Researcher: A phenylalanine sits in the glycine-rich tail of our target, the bacterial phosphocarrier protein HPr. How does the nanobody meet it and the helices nearby?

The target sequence is: MRQVRLTLTNAVGLHARPAAVFVQTAARFRSNITVRNLTRGTPPVNAKAILAVLTLGAEHGHEIEIVAEGPDEEEAIATLQALVESRFGEDGG

The starting nanobody is: QLQLVESGGGLVQAGGSMRLSCAASRNISILSAGWHRQAPGKQRELVAKILAFVIEYADSVKGRFTISRDNTKNTVYLQMNSLKVEDTAVYYCAARPFSQSTGYWGQGTQVTVSS

Predicted structure:
């Protein structure tokens, strides 16, 4: 099991294109992956399900927790962390 | 320092095909990679981008260009089909490693499409 806690610094948080990129990326891994909104105190949801992720109401400035458990859990956490820290590519790179 | 080296550019007739390659100088995990182009007198524009596993294209190249990467070779490709004179530009590779906030750019390769 691997986990990380991250603050959303991109403008729309985990909605719209960022949410789609997050979910599509999570879906490429074999591990079970959950995400929750620590700021709002939500229960964890399936990170591979777009409708579930959208229920988190995860906005700019919110803290989220991502948990991965499975054969590729380290790669899954590293990749999703990099997406969040890169603001889902909003910096024009 | 990461260095990106583009190759595969040159002269091609309209309707033709060409494949560009972008090789990274080090074996390093890349979060995002993409291609931009700049025609004479125009601003540099995004052509194609891979962010993690998600691919995006400029509307002007959709259906004609395909971006891909081979992580075992640290190389990103741009397959350009059905080329038009309007595709004439200097094409730049860009990449961002996982652990870095700074992206890197190649030197550019000229693509010239003649009628």
């Amino acid at each position: 099991m691997r986990q990380v806690r991250l603050t959303l610094t991109n403008a729309v948080g985990l909605h719209a294109r960022p949410a789609a990129v997050f979910v599509q990326t999570a879906a490429r891994f074999r591990s079970n992956i959950t995400v929750r909104n620590l700021t709002r105190g939500t229960p964890p949801v399936n990170a591979k399900a777009i409708l579930a992720v959208l229920t988190l109401g995860a906005e700019h400035g919110h803290e989220i927790e991502i948990v991965a458990e499975g054969p590729d859990e380290e790669e899954a956490i590293a990749t999703l962390q990099a997406l969040v820290e890169s603001r889902f590519g909003e910096d024009g790179g | 320092q990461l260095q990106l080296v583009e190759s595969g550019g040159g002269l091609v007739q309209a309707g033709g095909s060409m494949r560009l390659s972008c090789a990274a100088s080090r074996n390093i995990s890349i979060l995002s990679a993409g291609w931009h182009r700049q025609a004479p007198g125009k601003q540099r524009e995004l052509v194609a981008k891979i962010l993690a596993f998600v691919i995006e294209y400029a509307d002007s190249v959709k259906g004609r260009f395909t971006i891909s990467r081979d992580n075992t070779k640290n190389t990103v490709y741009l397959q350009m089909n059905s080329l038009k004179v309007e595709d004439t530009a200097v094409y730049y590779c860009a990449a961002r490693p996982f652990s870095q906030s700074t992206g890197y750019w190649g030197q550019g390769t000229q693509v010239t499409v003649s009628s």

Modeller: That is target F88, which binder L51 touches along with V21 and L83. Also in the binder's CDR2 loop, A52, F53 and V54 lie against the helices, and E56 forms a salt bridge with target R17. Binder L31 in CDR1, with R96 and F98 in CDR3, meets the target helix running through T79 to S86. These structures, and every gain or loss in binding, are computed rather than measured. Each variant is compared with the working design, the best so far.

Researcher: How do V54I and F98G look for binding?

Modeller: Poor; predicted binding deteriorates sharply. Binder V54 rests on target V21 and Q24, and binder F98 on target T79 and A82. Glycine removes the ring and loosens the loop, while isoleucine adds bulk. Either could be responsible, and the variant has no reliable placement to inspect. The starting nanobody remains the working design.

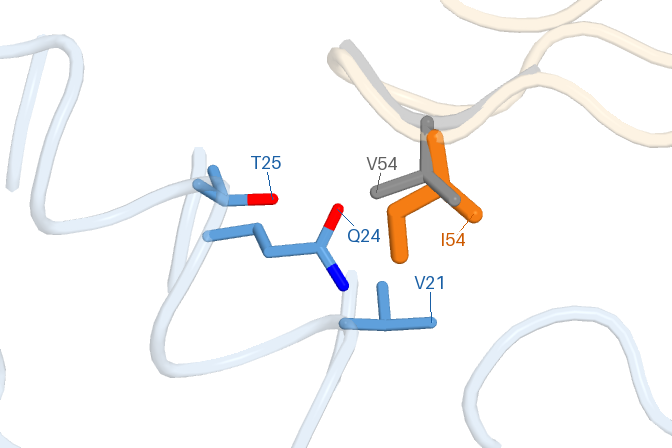
V54I on the earlier design's pose, with the old side chain gray, the new one orange, and target V21, Q24 and T25 blue. Throughout, dashed lines are the polar contacts of just the one model drawn; only those that persist from model to model count as bonds in the text.

Researcher: Suppose Q100G and G103R were present. Would this become a poorer binder?

Modeller: No, it is predicted to be a better one. Neither original residue has a steady partner, but R103 reaches the target's tail, hydrogen bonding to the G92 backbone and touching G93. Binder K49 also gains contact with G93. Position 100 stays clear of the target, though it could affect loop shape. Both substitutions carry forward.

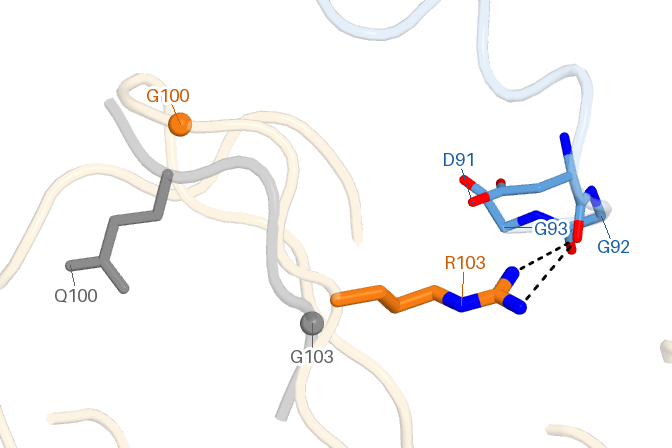
G103R and Q100G with target D91, G92 and G93.

Researcher: Is binding impaired by K49T, F53N and V54Q?

Modeller: Yes, severely in the prediction, so they are dropped. In the working design, binder F53 lies against target T25, R28 and F29, while binder K49 touches G93 and sits near the similarly charged R17. No dependable complex emerges afterward. Making 53 and 54 polar may cost more packing than any relief of repulsion repays.

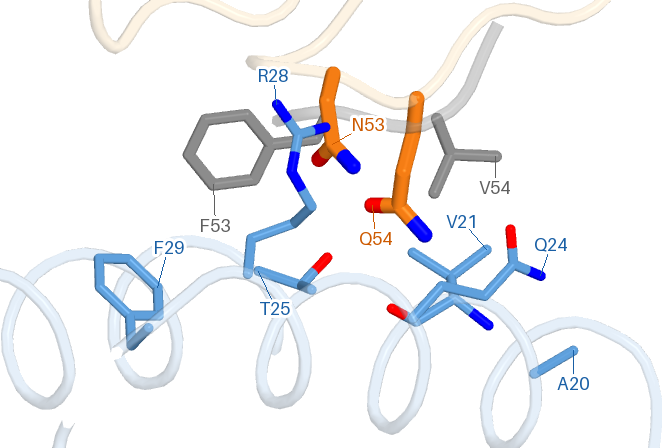
F53N and V54Q on the earlier pose, with target A20, V21, Q24, T25, R28 and F29.

Researcher: How do L51W and F53M look?

Modeller: Poor; computed binding falls steeply, and neither is kept. Tryptophan may be too large for the leucine's place among target V21, L83 and F88, while methionine gives up the flat ring against R28 and F29. Both remain hydrophobic, which suggests that shape matters, although their new contacts are uncertain.

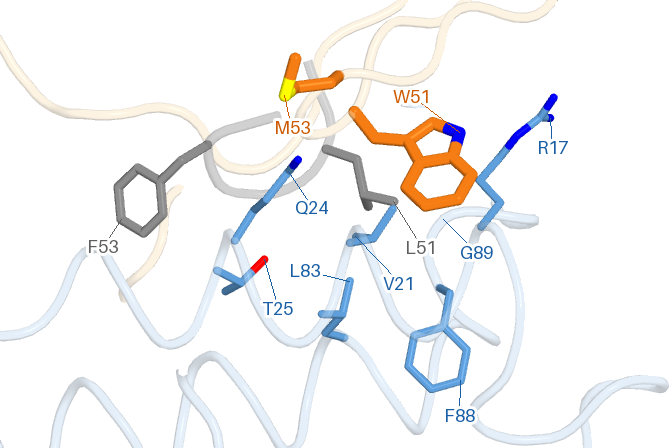
L51W and F53M with target R17, V21, Q24, T25, L83 and F88.

Researcher: Would L31Y with V54T make a poorer binder?

Modeller: Yes, a far poorer one is expected, with no trustworthy docked position. Binder L31 normally meets the target helix at A82, where tyrosine might crowd. Threonine keeps valine's shape but would bring a hydroxyl near nonpolar target V21. The two effects can't be separated, and the working design stands.

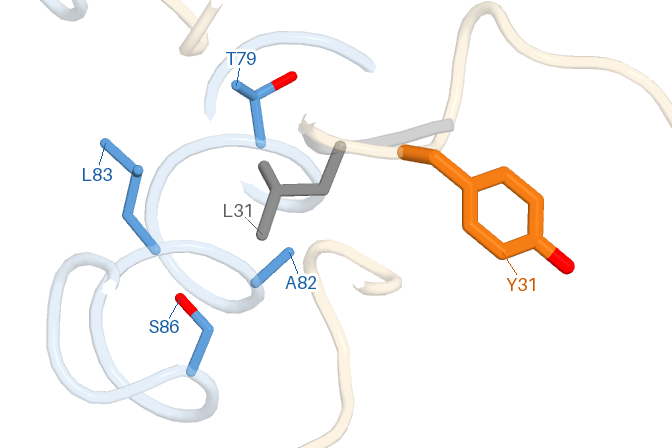
L31Y on the earlier pose, with target T79, A82, L83 and S86.

Researcher: Is binding impaired by E56L and R103L?

Modeller: Not at all; predicted binding is enhanced. Binder L56 trades the salt bridge for packing against target R17, and L103 keeps contact with G93 while losing the hydrogen bond to G92. Binder H36 now touches G92, K49 is no longer close to R17, and F98 loses a contact with target A78. Arginine has a hydrocarbon stem, so packing there, with less repulsion nearby, may outweigh the lost polar bonds. Both substitutions join the working design.

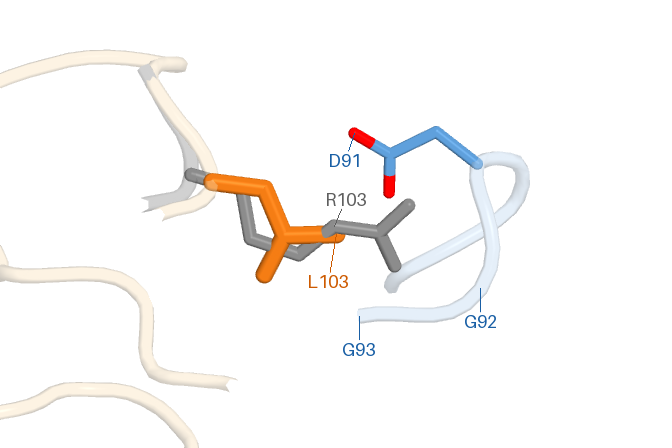
R103L with target D91, G92 and G93.

Researcher: What is the outlook for L51F and F98L?

Modeller: Unfavorable; modelled binding weakens, so neither stays. Binder F51 retains the leucine's partners and adds target G89. However, L98 holds only T79, losing A82, and binder H36 lets go of G92. Reduced coverage of the helix is a plausible cause, but the larger ring at 51 may also fit less comfortably despite its added contact.

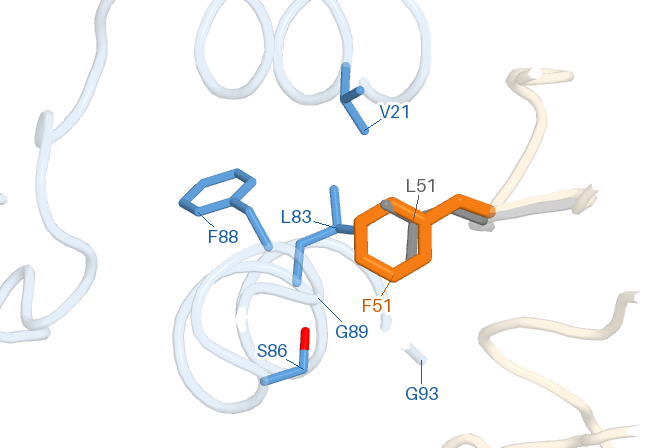
L51F with target V21, L83, S86, F88, G89 and G93.

Researcher: Suppose L31F and S101D were present. Would the binder be poorer?

Modeller: Yes, much poorer by prediction, and its placement becomes unclear. Binder L31 sits against target A82, where a ring may not fit. Binder S101 only grazes target D91, so aspartate there could bring two negative charges together. Both substitutions are set aside.

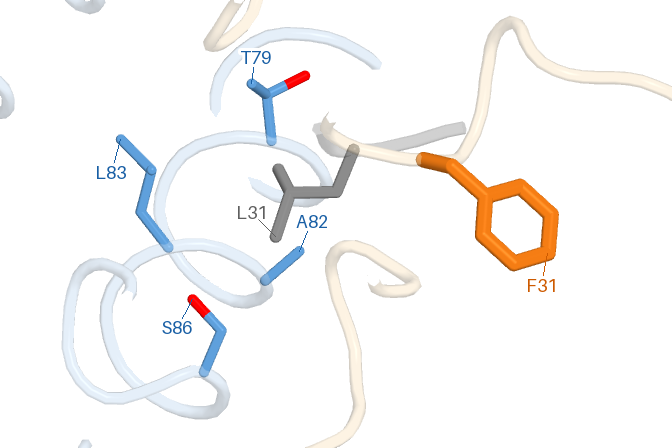
L31F on the earlier pose, with target T79, A82, L83 and S86.

Researcher: Do V54H and L103Y impair binding?

Modeller: Yes, computed binding is badly impaired, and the working design is unchanged. Histidine would put a polar ring where compact valine meets target V21 and Q24, and tyrosine would enlarge the side chain against G93. With no credible complex to examine, neither can be singled out.

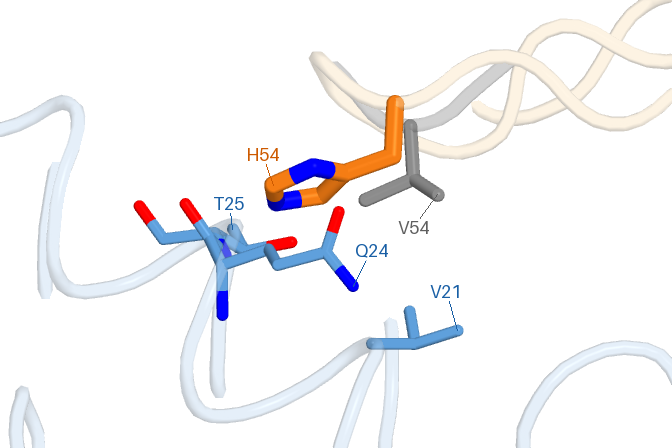
V54H on the earlier pose, with target V21, Q24 and T25.

Researcher: How do A52S and F98D look for binding?

Modeller: Poor; a large loss is predicted, with no settled arrangement, so both are discarded. Binder A52 touches target L83 in the working design, and F98 covers T79 and A82. Burying a hydroxyl or a charge means stripping away water, and these surfaces probably offer little in return.

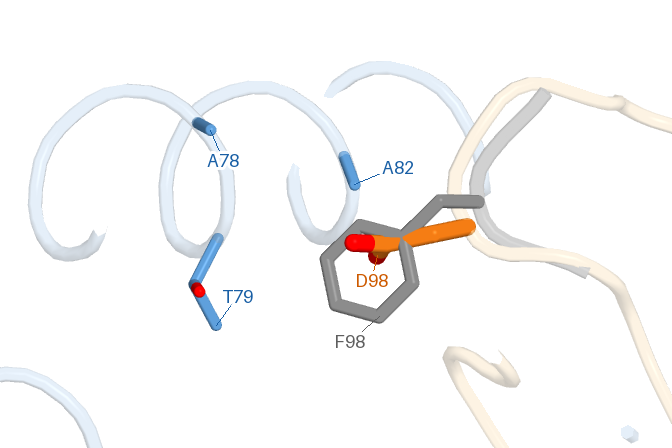
F98D on the earlier pose, with target A78, T79 and A82.

Researcher: Would L51F together with L56Y give a poorer binder?

Modeller: Yes, a far poorer one in the model, so both leucines stay. Binder L51 nestles among target V21, L83 and F88, and L56 lies along R17. Two added rings may crowd this face of CDR2, though the new contacts are unresolved. L51F has now appeared in two losing variants, but never alone.

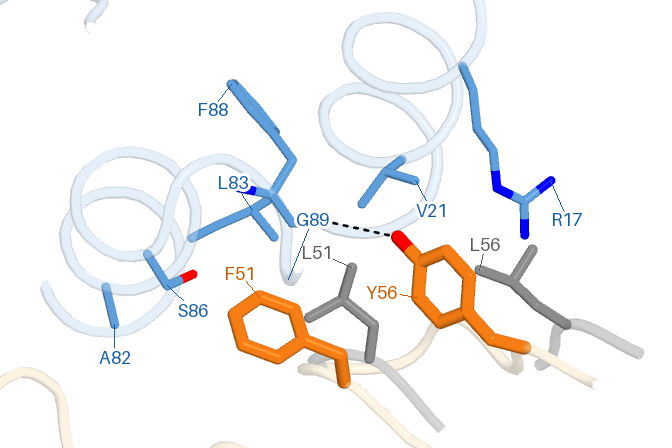
L51F and L56Y with target R17, V21, L83, F88 and G89.

Researcher: Is binding impaired by F53W and V54N?

Modeller: Yes, the expected loss is large, and no convincing fit remains. Tryptophan preserves aromatic character but may overfill the space by target T25, R28 and F29. Asparagine would replace valine's hydrocarbon with an amide beside target V21. The working design retains F53 and V54.

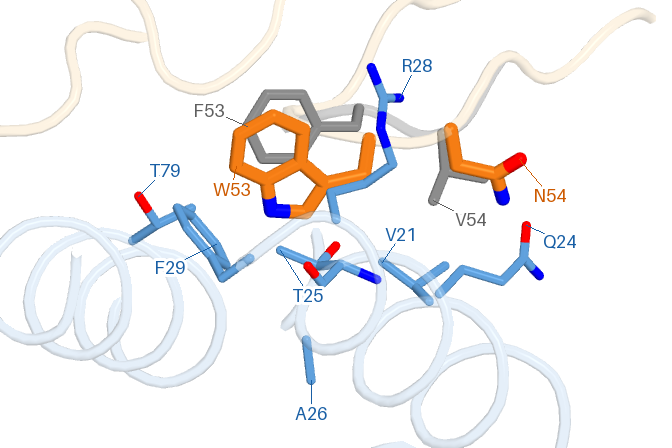
F53W and V54N on the earlier pose, with target V21, Q24, T25, R28 and F29.

Researcher: How does F53Q with F98I look?

Modeller: Poor; predicted binding deteriorates greatly, and the pair is dropped. Binder Q53 keeps target R28 but loses T25 and F29. I98 touches A78 and T79 in place of T79 and A82, and binder H36 loses its packing and backbone hydrogen bond with target G92. The missing ring at 53 is a likely cause, though it isn't isolated.

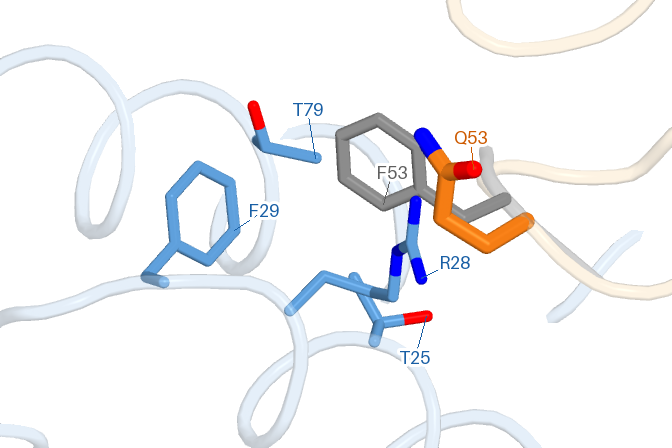
F53Q with target T25, R28, F29 and T79.

Researcher: Suppose S29P, F98I and L103H were present. Would the binder be poorer?

Modeller: No, better according to the prediction, and all three carry forward. Where leucine touched only target G93, H103 lies along D91, G92 and G93, hydrogen bonding to D91 and the G93 backbone. I98 adds target A78 to T79 and A82, while position 29 still has no steady partner. Binder K49 gains a hydrogen bond to the G93 backbone and L51 reaches G89, although H36 loses its hold on G92. Histidine seems to suit the tail by combining packing with polar bonds, but the gain belongs to the trio. Since F98I is tolerated here, F53Q looks more suspect in the previous variant.

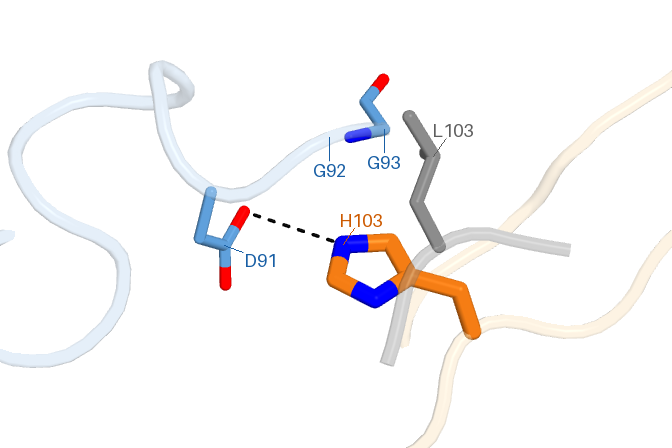
L103H with target D91, G92 and G93.

Researcher: Do A52S and R96F impair binding?

Modeller: Yes, modelled binding suffers heavily, and neither is adopted. Binder R96 now rests on target S86 and forms a salt bridge with D91, which phenylalanine cannot supply. A52 sits against target T25. The variant can't be placed reliably, and because A52S appears in another large loss, serine may share the blame.

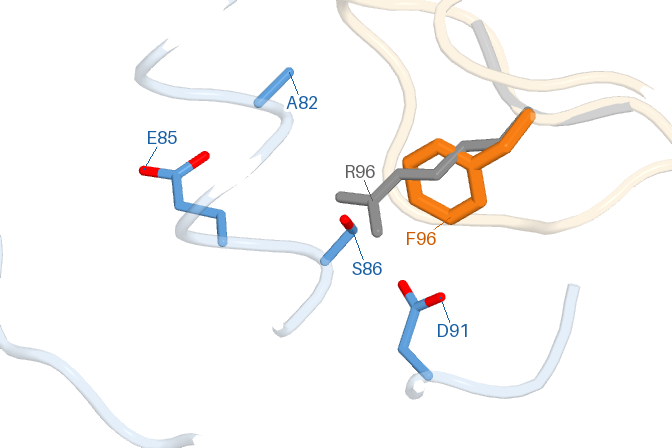
R96F on the earlier pose, with target A82, E85, S86 and D91.

Researcher: How do K49H and R96L look for binding?

Modeller: Poor; computed binding drops sharply and the bound geometry is uncertain. Binder K49 hydrogen bonds to the backbone of target G89 and G93, which a shorter histidine may not reach. Leucine at 96 cannot pair with target D91. Together they probably release the tail, so the working design stands.

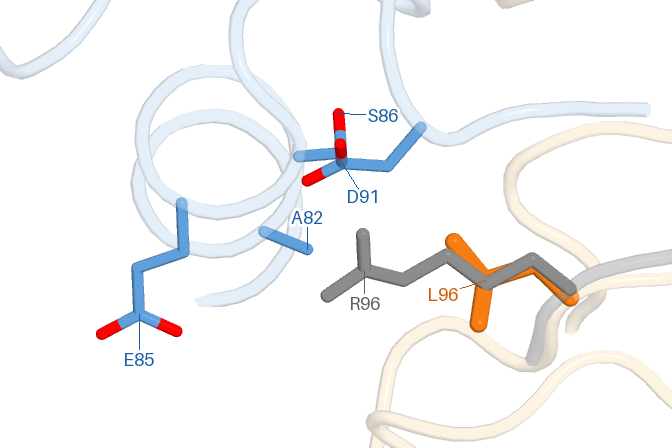
R96L with target A82, E85, S86 and D91.

Researcher: Would I28F, L56E and H103R make a poorer binder?

Modeller: Yes, a poorer one is predicted, and they are not kept. Binder position 28 has no steady contact either way. E56 only brushes target R17, giving up leucine's packing without restoring the salt bridge. R103 touches target G92 and G93 and bonds to the G92 backbone, but lacks histidine's bonds to D91 and G93. Binder K49 also loses its bond to G93. A looser hold at both sites could explain the decline.

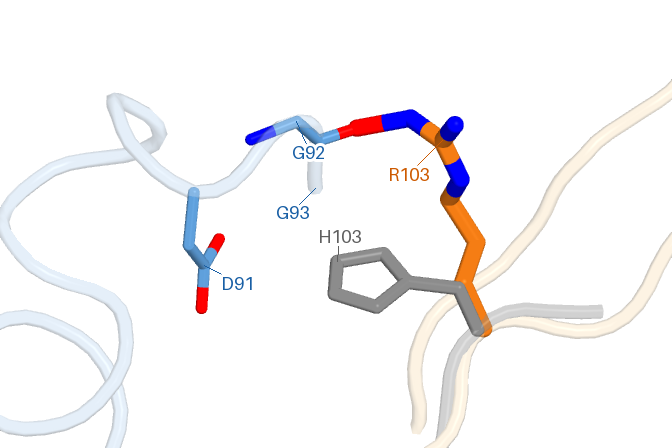
H103R with target D91, G92 and G93.

Researcher: Which design ranks best overall?

Modeller: The one carrying S29P, E56L, F98I, Q100G and G103H relative to the start. It is predicted to bind far better, with a confidently modelled interface.

Its sequence is: QLQLVESGGGLVQAGGSMRLSCAASRNIPILSAGWHRQAPGKQRELVAKILAFVILYADSVKGRFTISRDNTKNTVYLQMNSLKVEDTAVYYCAARPISGSTHYWGQGTQVTVSS

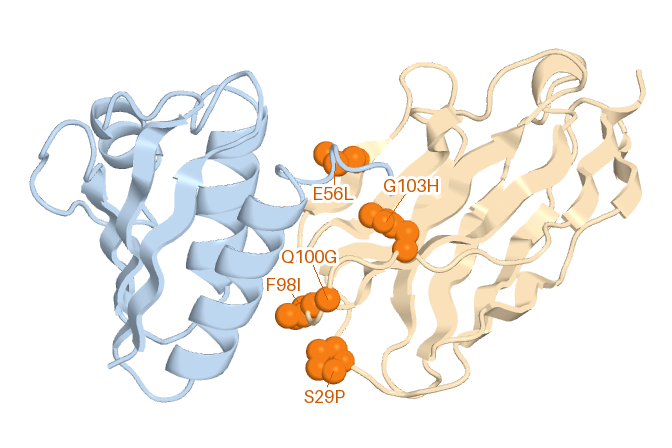
The whole final complex, with the target pale blue, the binder pale orange, and side chains that differ from the start as orange spheres.

Researcher: What does this target want from a binder?

Modeller: The predictions favor closely fitted hydrophobic side chains against the helices. That means binder L51 among target V21, L83 and F88, a small A52 by T25, the F53 ring against T25, R28 and F29, and a compact V54 by V21 and Q24. Around them, aliphatic binder residues suit the edges: L31 on target A82 and L83, I98 on A78, T79 and A82, and L56 along R17.

At the target's tail they favor hydrogen bond donors: a long binder K49 reaching the backbone of G89 and G93, a positive R96 paired with D91, and H103 bonding to D91 and G93.

They disfavor variants with aromatic bulk at binder positions 31, 51 or 56, polar replacements at 52 through 54, glycine or aspartate at 98, an acid at 101, or loss of the basic residues at 49 and 96. Because the substitutions come in groups, each preference for a single position remains an inference.